# Mutating a minibinder against a Eubacteriales transcriptional regulator

A proline, the second of an adjacent pair in a helix, marked this site on the target, a transcriptional regulator from Eubacteriales. The site also included several arginines and lysines, and a methionine and a valine on the strands.

Target sequence: MNNLFRQMLICEKKIHQIKLDSIQDDFNQNEWIIMNSLYEVQVEKVLENDAMKHPGVRCLAEMMQCTPPMISKILRGLEKKDMITRSMDQQDKRNVQVTLTEFGKEKVKEGRIVLAAYTDQIVKRFGEEKLGQIIDFMNEFYEVSKEVMNDMNTENN

Starting minibinder, 85 residues: SSRKAQLIKDLPETLEDIEQDIDMQVEAGNLTKADAKIIKTETRADFGKLLDEYKAGLITDAQFPEKLSEAYMAADDRINEYIDK

The two are predicted to dock like this:
């Protein structure tokens, strides 16, 4: 592996170790990802992924890159905390839909405010221009990586 | 032992979650009680075999989560097959 490529992977790993759940008390990281994703679909009506229209255990497992038993365990914990309920989908009776409670919606909203304040401070101290450059380089790196992969597949190497 | 105790605990919790899903399908009218009993019996047998194999050392601690996921997916597929009948 190229030495610069390895150094880049080490940097990515360090960034991923930042635990956002340490800035609020209601949710651990996995719980937060699920609850916030449900909030975006059910409260903000954002449909970025058709699979999230009727989220069940399989859909959430794919999104989280977790096993279905792990997702089922997280959902059981959230249900016990009155954060979610399970219901039948009105249009597809086979589909068990995970729905935020009103209490769950309020707790996600509180967490979003705290997370926004935290990330705003990071952007302010680091600098919007520098962050924009990182985003541009990451997008370019992705396109180059995809092009190299396509070239290797086309050449039958 | 703490890791092994956690893995063993995950199995009955996963089974309980599956059986609750089955009960929801019966309440919704998608499964008969008779079909739910068949699905539960077959699922419990699969989970019993997995636990026995793990305790016998035929399945490693590293393999157990994947095997549990496979048993969960088999139960979910079984549920869907009966709903589609």
């Amino acid at each position: 592996m190229n030495n610069l490529f390895r150094q880049m992977l080490i940097c990515e790993k360090k960034i991923h170790q930042i635990k956002l759940d340490s800035i609020q008390d209601d949710f651990n990281q996995n719980e937060w990802i699920i609850m916030n994703s449900l909030y975006e679909v059910q409260v903000e009506k954002v449909l970025e992924n058709d699979a999230m229209k009727h989220p069940g255990v399989r859909c959430l497992a794919e999104m989280m890159q977790c096993t279905p038993p792990m997702i089922s365990k997280i959902l059981r914990g959230l249900e016990k905390k009155d954060m979610i309920t399970r219901s039948m989908d009105q249009q597809d009776k086979r589909n068990v839909q995970v729905t935020l409670t009103e209490f769950g919606k309020e707790k996600v909203k509180e967490g979003r405010i705290v997370l926004a304040a935290y990330t705003d401070q990071i952007v302010k101290r680091f600098g919007e221009e520098k962050l924009g450059q990182i985003i541009d380089f990451m997008n370019e790196f992705y396109e180059v990586s995809k092009e190299v992969m396509n070239d290797m597949n086309t050449e039958n190497n | 032992s703490s890791r092994k105790a956690q893995l063993i605990k995950d199995l009955p919790e996963t089974l309980e979650d599956i059986e609750q899903d089955i009960d929801m399908q019966v309440e919704a009218g998608n499964l008969t009680k008779a079909d739910a009993k068949i699905i539960k019996t077959e699922t419990r047998a699969d989970f019993g075999k997995l636990l026995d194999e793990y305790k016998a050392g035929l399945i490693t601690d590293a393999q157990f989560p994947e095997k549990l996921s496979e048993a969960y997916m088999a139960a979910d597929d079984r549920i869907n097959e009966y709903i589609d009948k």

All structures were computed, and each mutation's effect was inferred from the predicted interface rather than measured.

At the start, the binder's helix 1 presented acidic side chains to the target's K73, R76 and R86, and reached the target's M88 and V96 near its end. Helix 3 covered the target's prolines, P68 and P69, and formed salt bridges with its R58 and R94. Each trial was compared with the parent sequence, meaning the best design up to that point. Mutations always refer to the binder.

## Trial 1: D77Q

I'd call D77Q neutral for predicted binding. In helix 3, the binder's D77 had formed a salt bridge with the target's R58. Glutamine removed the charge, so that bridge may have been dispensable, although the new side chain could not be placed reliably. The mutation was not kept.

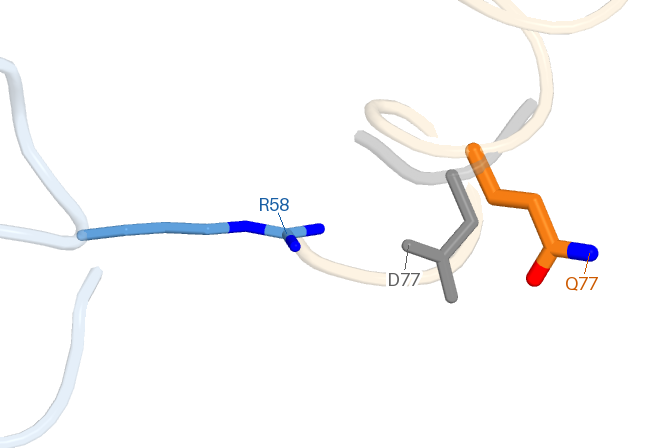
D77Q beside the target's R58, with the old side chain in gray, the new one in orange and the target in blue. In every panel, a dashed line is a polar contact in that particular model; the description keeps to bonds found in a majority of the models.

## Trial 2: Q6E and Q25I

Grafting Q6E and Q25I onto the parent sequence improved its modelled grip. Both lay in helix 1. The binder's Q6 had grazed the target's K73, while E6 found no lasting partner. Isoleucine at position 25 gave up a hydrogen bond to the backbone of the target's R94 but still rested against its M88.

Elsewhere, the binder's D21 and I83 gained contact with the target's V96 and K93, respectively, and the binder's M73 left the target's P68. A nonpolar partner for methionine was a plausible source of the gain, but neither mutation was tested alone. Both were carried forward.

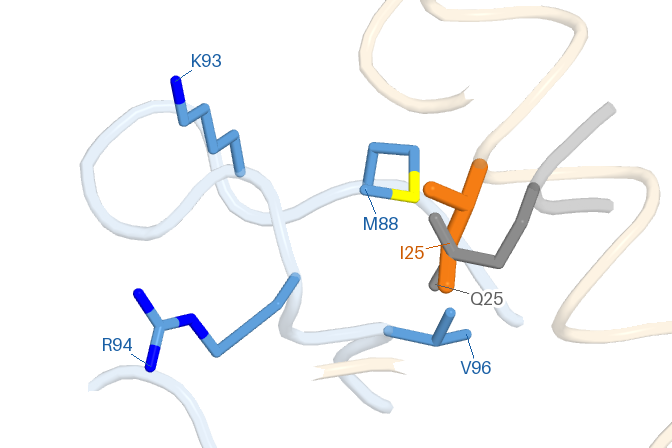
Q25I with the target's M88, K93, R94 and V96.

## Trial 3: Y72L

In the predictions, Y72L appeared to compromise binding severely. The binder's Y72, in helix 3, had lain against the target's V57, P68 and P69, whereas the leucine variant had no dependable placement. Aromatic rings stack well against proline, and a smaller, branched side chain probably could not supply that flat surface. Tyrosine stayed.

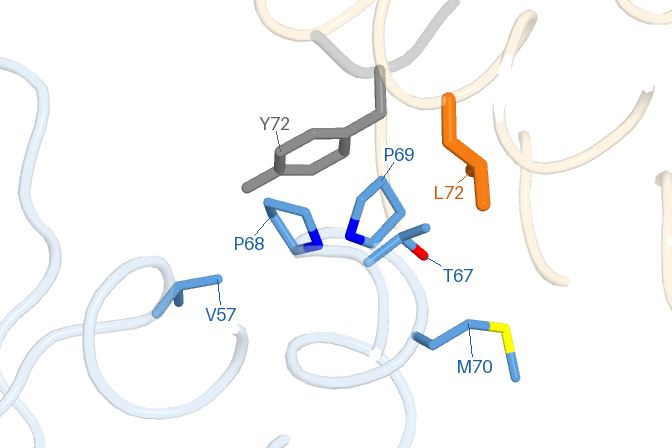
Y72L among the target's V57, T67, P68, P69 and M70.

## Trial 4: M73N

The M73N variant was expected to bind on par with the parent sequence. Methionine at this helix 3 position had leaned on the target's R58; the shorter, polar asparagine only brushed the target's P68. The methionine contact therefore seemed to contribute little. The parent sequence was unchanged.

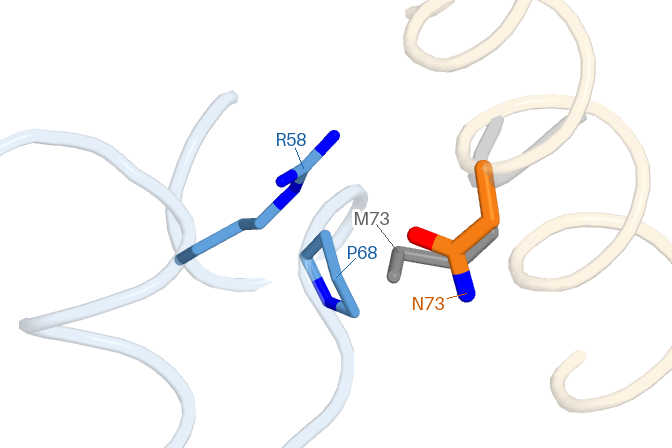
M73N near the target's R58 and P68.

## Trial 5: D10N and I25E

D10N and I25E, within the binder's helix 1, strongly disfavored binding in the model. The binder's D10 had paired with the target's K73, and its I25 had touched the target's M88. Neither replacement could be positioned with confidence. One removed a complementary charge and the other put a charge beside a nonpolar patch, so either or both could have been responsible. Both were dropped.

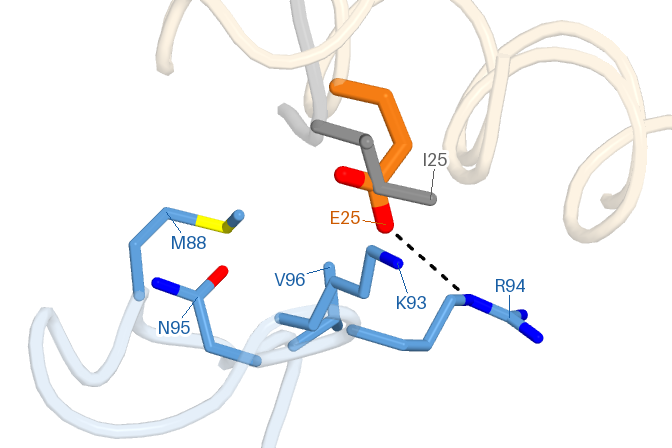
I25E with the target's M88, K93, R94, N95 and V96.

## Trial 6: A62K

I judged A62K neutral for computed binding. Neither alanine nor lysine at this helix 3 position held a contact with the target, which fitted the result. The binder's Y72 lost touch with the target's V57 at no evident cost. Alanine was retained.

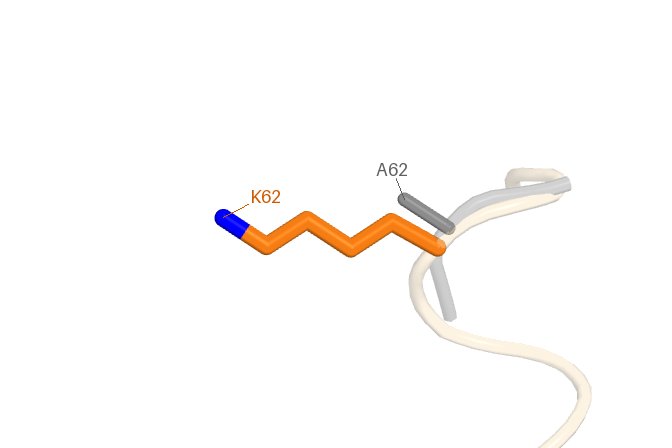
A62K, with no target residue close enough to be drawn.

## Trial 7: D17K

Putting D17K into the parent sequence greatly loosened its predicted grip. From helix 1, the binder's D17 had made a hydrogen bond to the target's S72 and a salt bridge to its R76. The lysine variant gave no trustworthy arrangement, but reversing the charge probably replaced attraction to the arginine with repulsion. Aspartate stayed.

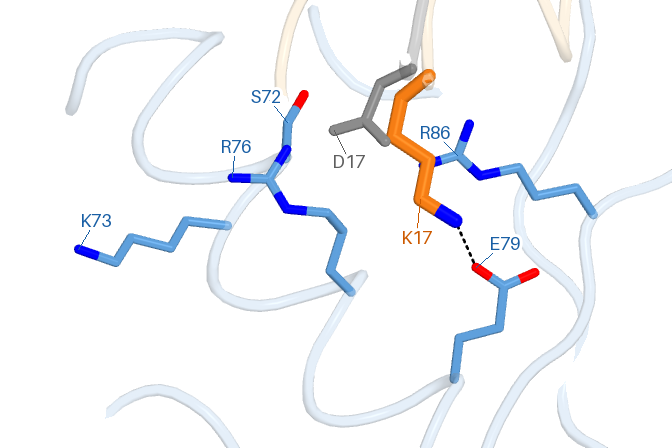
D17K with the target's S72, K73, R76, E79 and R86.

## Trial 8: E6R and Y72H

As modelled, E6R with Y72H appeared to weaken binding sharply. The binder's E6 had lacked a steady partner, while its Y72 had covered the target's V57 and both prolines. The new residues' contacts were uncertain.

Histidine is aromatic but smaller and more polar than tyrosine, and Y72L had already suggested a sensitive position. However, arginine also added positive charge near a basic surface, so the two effects could not be separated. Neither mutation was kept.

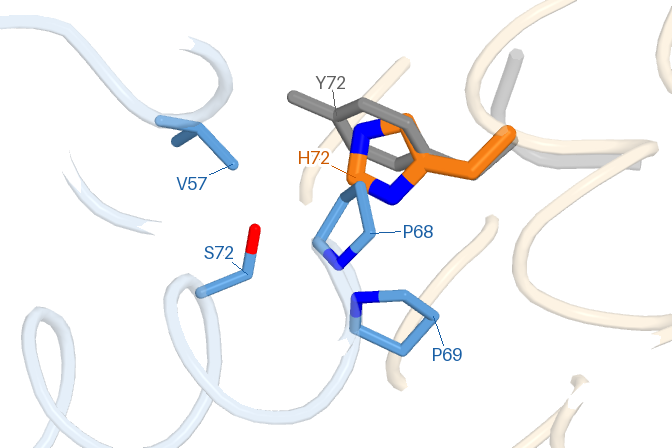
Y72H beside the target's V57, P68, P69 and S72.

## Trial 9: D21N

The D21N variant was predicted to bind more strongly than the parent sequence. In helix 1, aspartate had formed a salt bridge with the target's R86 while touching its V96. Asparagine kept only the valine contact, and the binder's D76 newly settled against the target's R58.

Partly burying a neutral amide costs less than burying a carboxylate, which may have outweighed the lost bridge. D21N was carried forward.

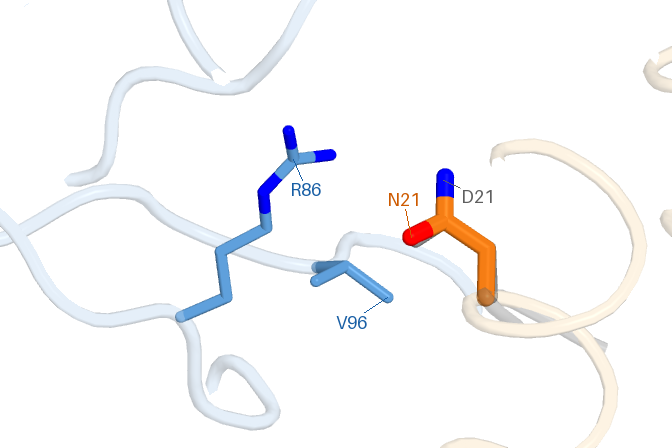
D21N with the target's R86 and V96.

## Trial 10: M24L and I83L

M24L and I83L, both on the binding face, disfavored predicted binding. The binder's M24, in helix 1, had spanned the target's R86, S87 and V96; leucine lost S87. The binder's I83, in helix 3, had met the target's loop residues K93 and R94; leucine kept only R94. The binder's D76 also eased away from the target's R58.

Both mutations preserved nonpolar character, which pointed to shape and reach, though their shares of the loss were unknown. Both were discarded.

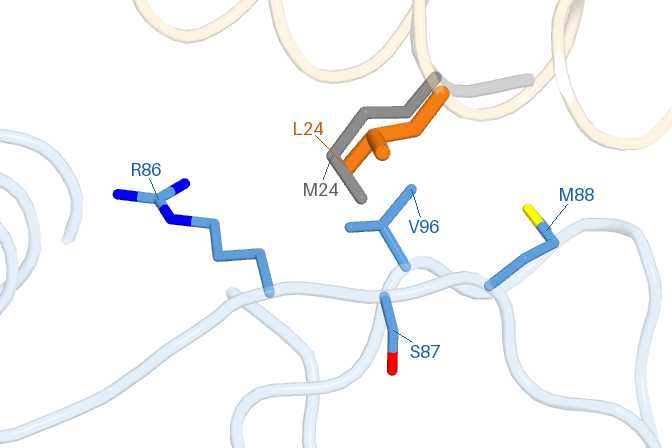
M24L beside the target's R86, S87, M88 and V96.

## Trial 11: L68E

I'd call L68E a winner for predicted binding. Leucine and glutamate at this helix 3 position both touched the target's P69. The binder's D10 drew against the target's K73, and its I25 reached the target's R94. Meanwhile, the binder's S69 left the target's P69, and the target's R58 lost its packing with binder D76 and its salt bridge with binder D77.

These mixed shifts did not clearly explain the gain, although an added negative charge may have suited the basic site. L68E joined the parent sequence.

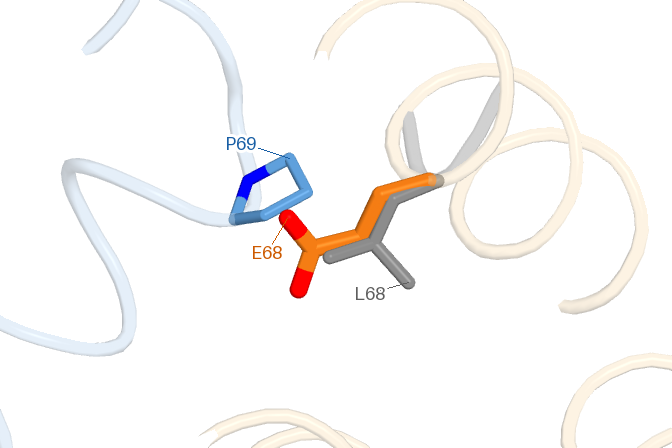
L68E next to the target's P69.

## Trial 12: D84Y

Grafting D84Y onto the parent sequence left its computed grip about the same. At the end of helix 3, a salt bridge with the target's R94 gave way to glancing contacts with its D92 and K93. A bridge so near the binder's terminus may have been too exposed to contribute much. The mutation was not adopted.

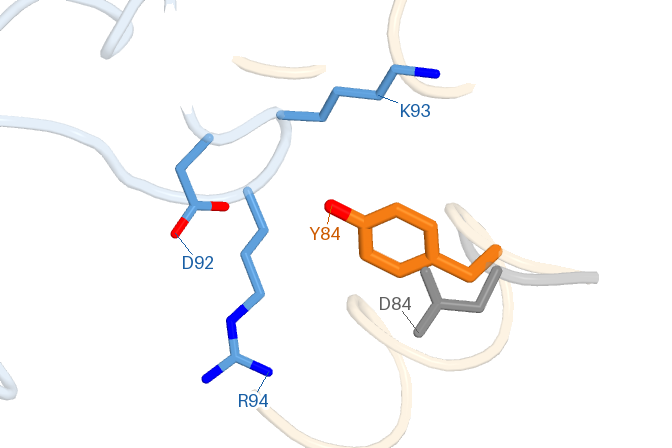
D84Y near the target's D92, K93 and R94.

## Trial 13: A5E and S69N

By the predictions, A5E with S69N appeared neutral. Binder position 5, in helix 1, had no steady partner before or after. In helix 3, asparagine preserved serine's contact with the target's T67, as might be expected of another small polar residue. The binder's T14 lost contact with the target's P69 without an apparent penalty. Neither mutation was kept.

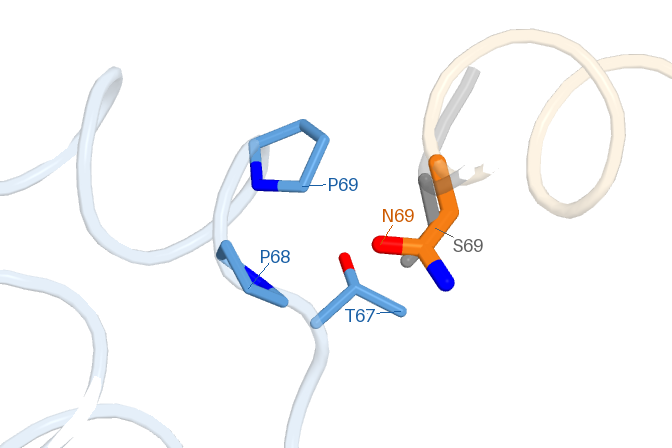
S69N with the target's T67, P68 and P69.

## Trial 14: Y72N

The Y72N variant was expected to bind far more weakly than the parent sequence. Asparagine still reached the target's P69 but lost its V57 and P68. Over in helix 1, the binder's D17 also lost its hydrogen bond to the target's S72. Together with the leucine and histidine variants, this suggested that the proline patch needed a broad ring. Tyrosine was retained.

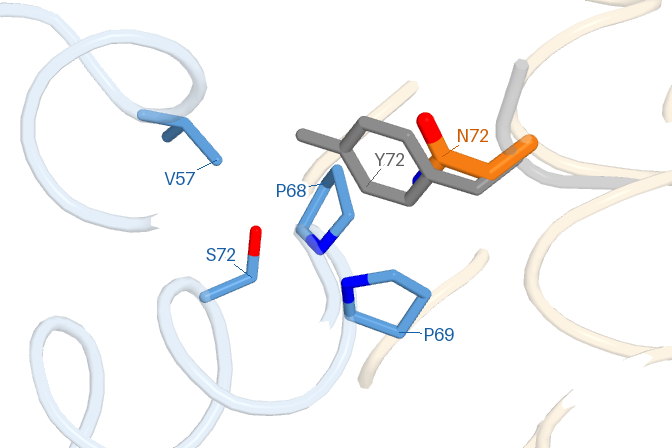
Y72N with the target's V57, P68, P69 and S72.

## Trial 15: E6A and I25V

E6A and I25V, within helix 1, disfavored binding in the model. In this parent sequence the binder's E6 formed a salt bridge with the target's K73, which alanine could not make. Valine, one carbon smaller than isoleucine, held the target's M88 but lost its R94. The binder's D77 regained its bridge to the target's R58, evidently without compensating. Either lost contact could have mattered, and both mutations were dropped.

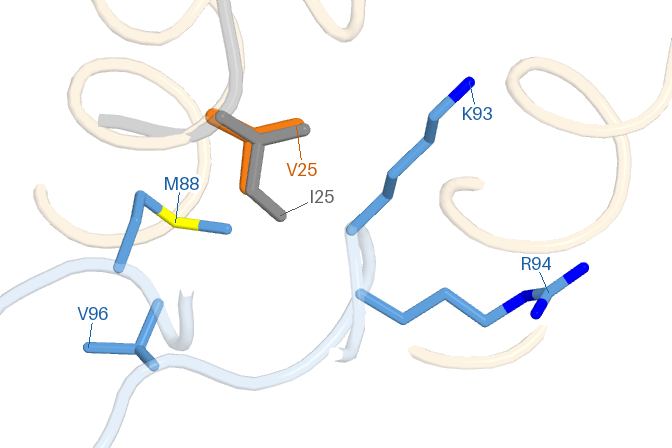
I25V with the target's M88, K93, R94 and V96.

## Trial 16: E6L

I rated E6L neutral for predicted binding. Leucine gave up the salt bridge with the target's K73 and found no steady replacement. The bridge thus seemed optional, making I25V the likelier cause of the previous loss, although that mutation was never tested alone. Glutamate stayed.

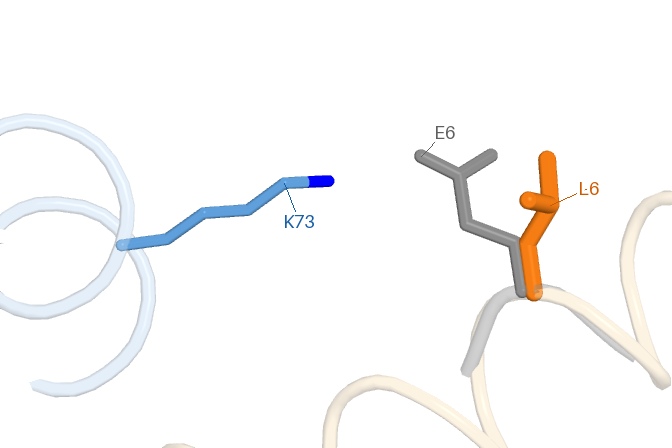
E6L near the target's K73.

## The resulting design: Q6E, D21N, Q25I and L68E

The best design came from trial 11. Its interface was modelled with confidence, and its predicted binding was far better than that of the starting design.

Final sequence: SSRKAELIKDLPETLEDIEQNIDMIVEAGNLTKADAKIIKTETRADFGKLLDEYKAGLITDAQFPEKESEAYMAADDRINEYIDK

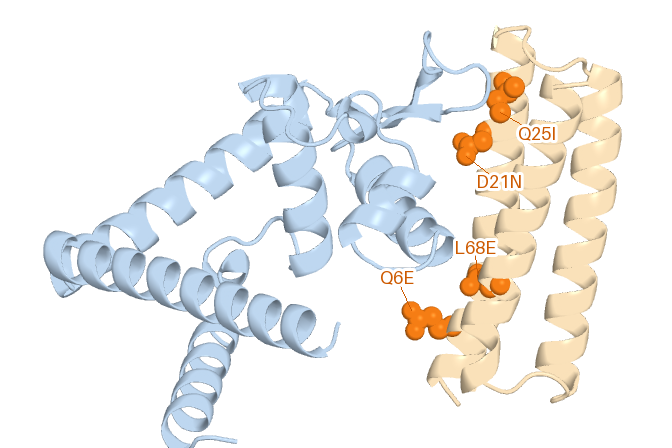
The final complex, with the target in pale blue, the binder in pale orange and the side chains changed from the start as orange spheres.

## What this target wanted from a binder

The predictions most clearly favored two binder residues: a tyrosine at position 72, covering the target's V57, P68 and P69, and an aspartate at 17, engaging the target's S72 and R76. They also preferred glutamate to leucine at 68.

Against the target's strands, they favored a neutral amide at binder position 21. Methionine at 24 and isoleucine at 25 seemed to suit the surface around the target's M88 and V96, as did isoleucine at 83 against the neighboring loop, though that evidence came from paired mutations.

Salt bridges were not equally valuable. Those from binder positions 6, 77 and 84 could each be given up with little predicted effect, while the one from position 10 was never tested alone. The predictions argued most firmly against a smaller side chain at 72 or a positive charge at 17, and more tentatively against charging or shortening the side chain at 25.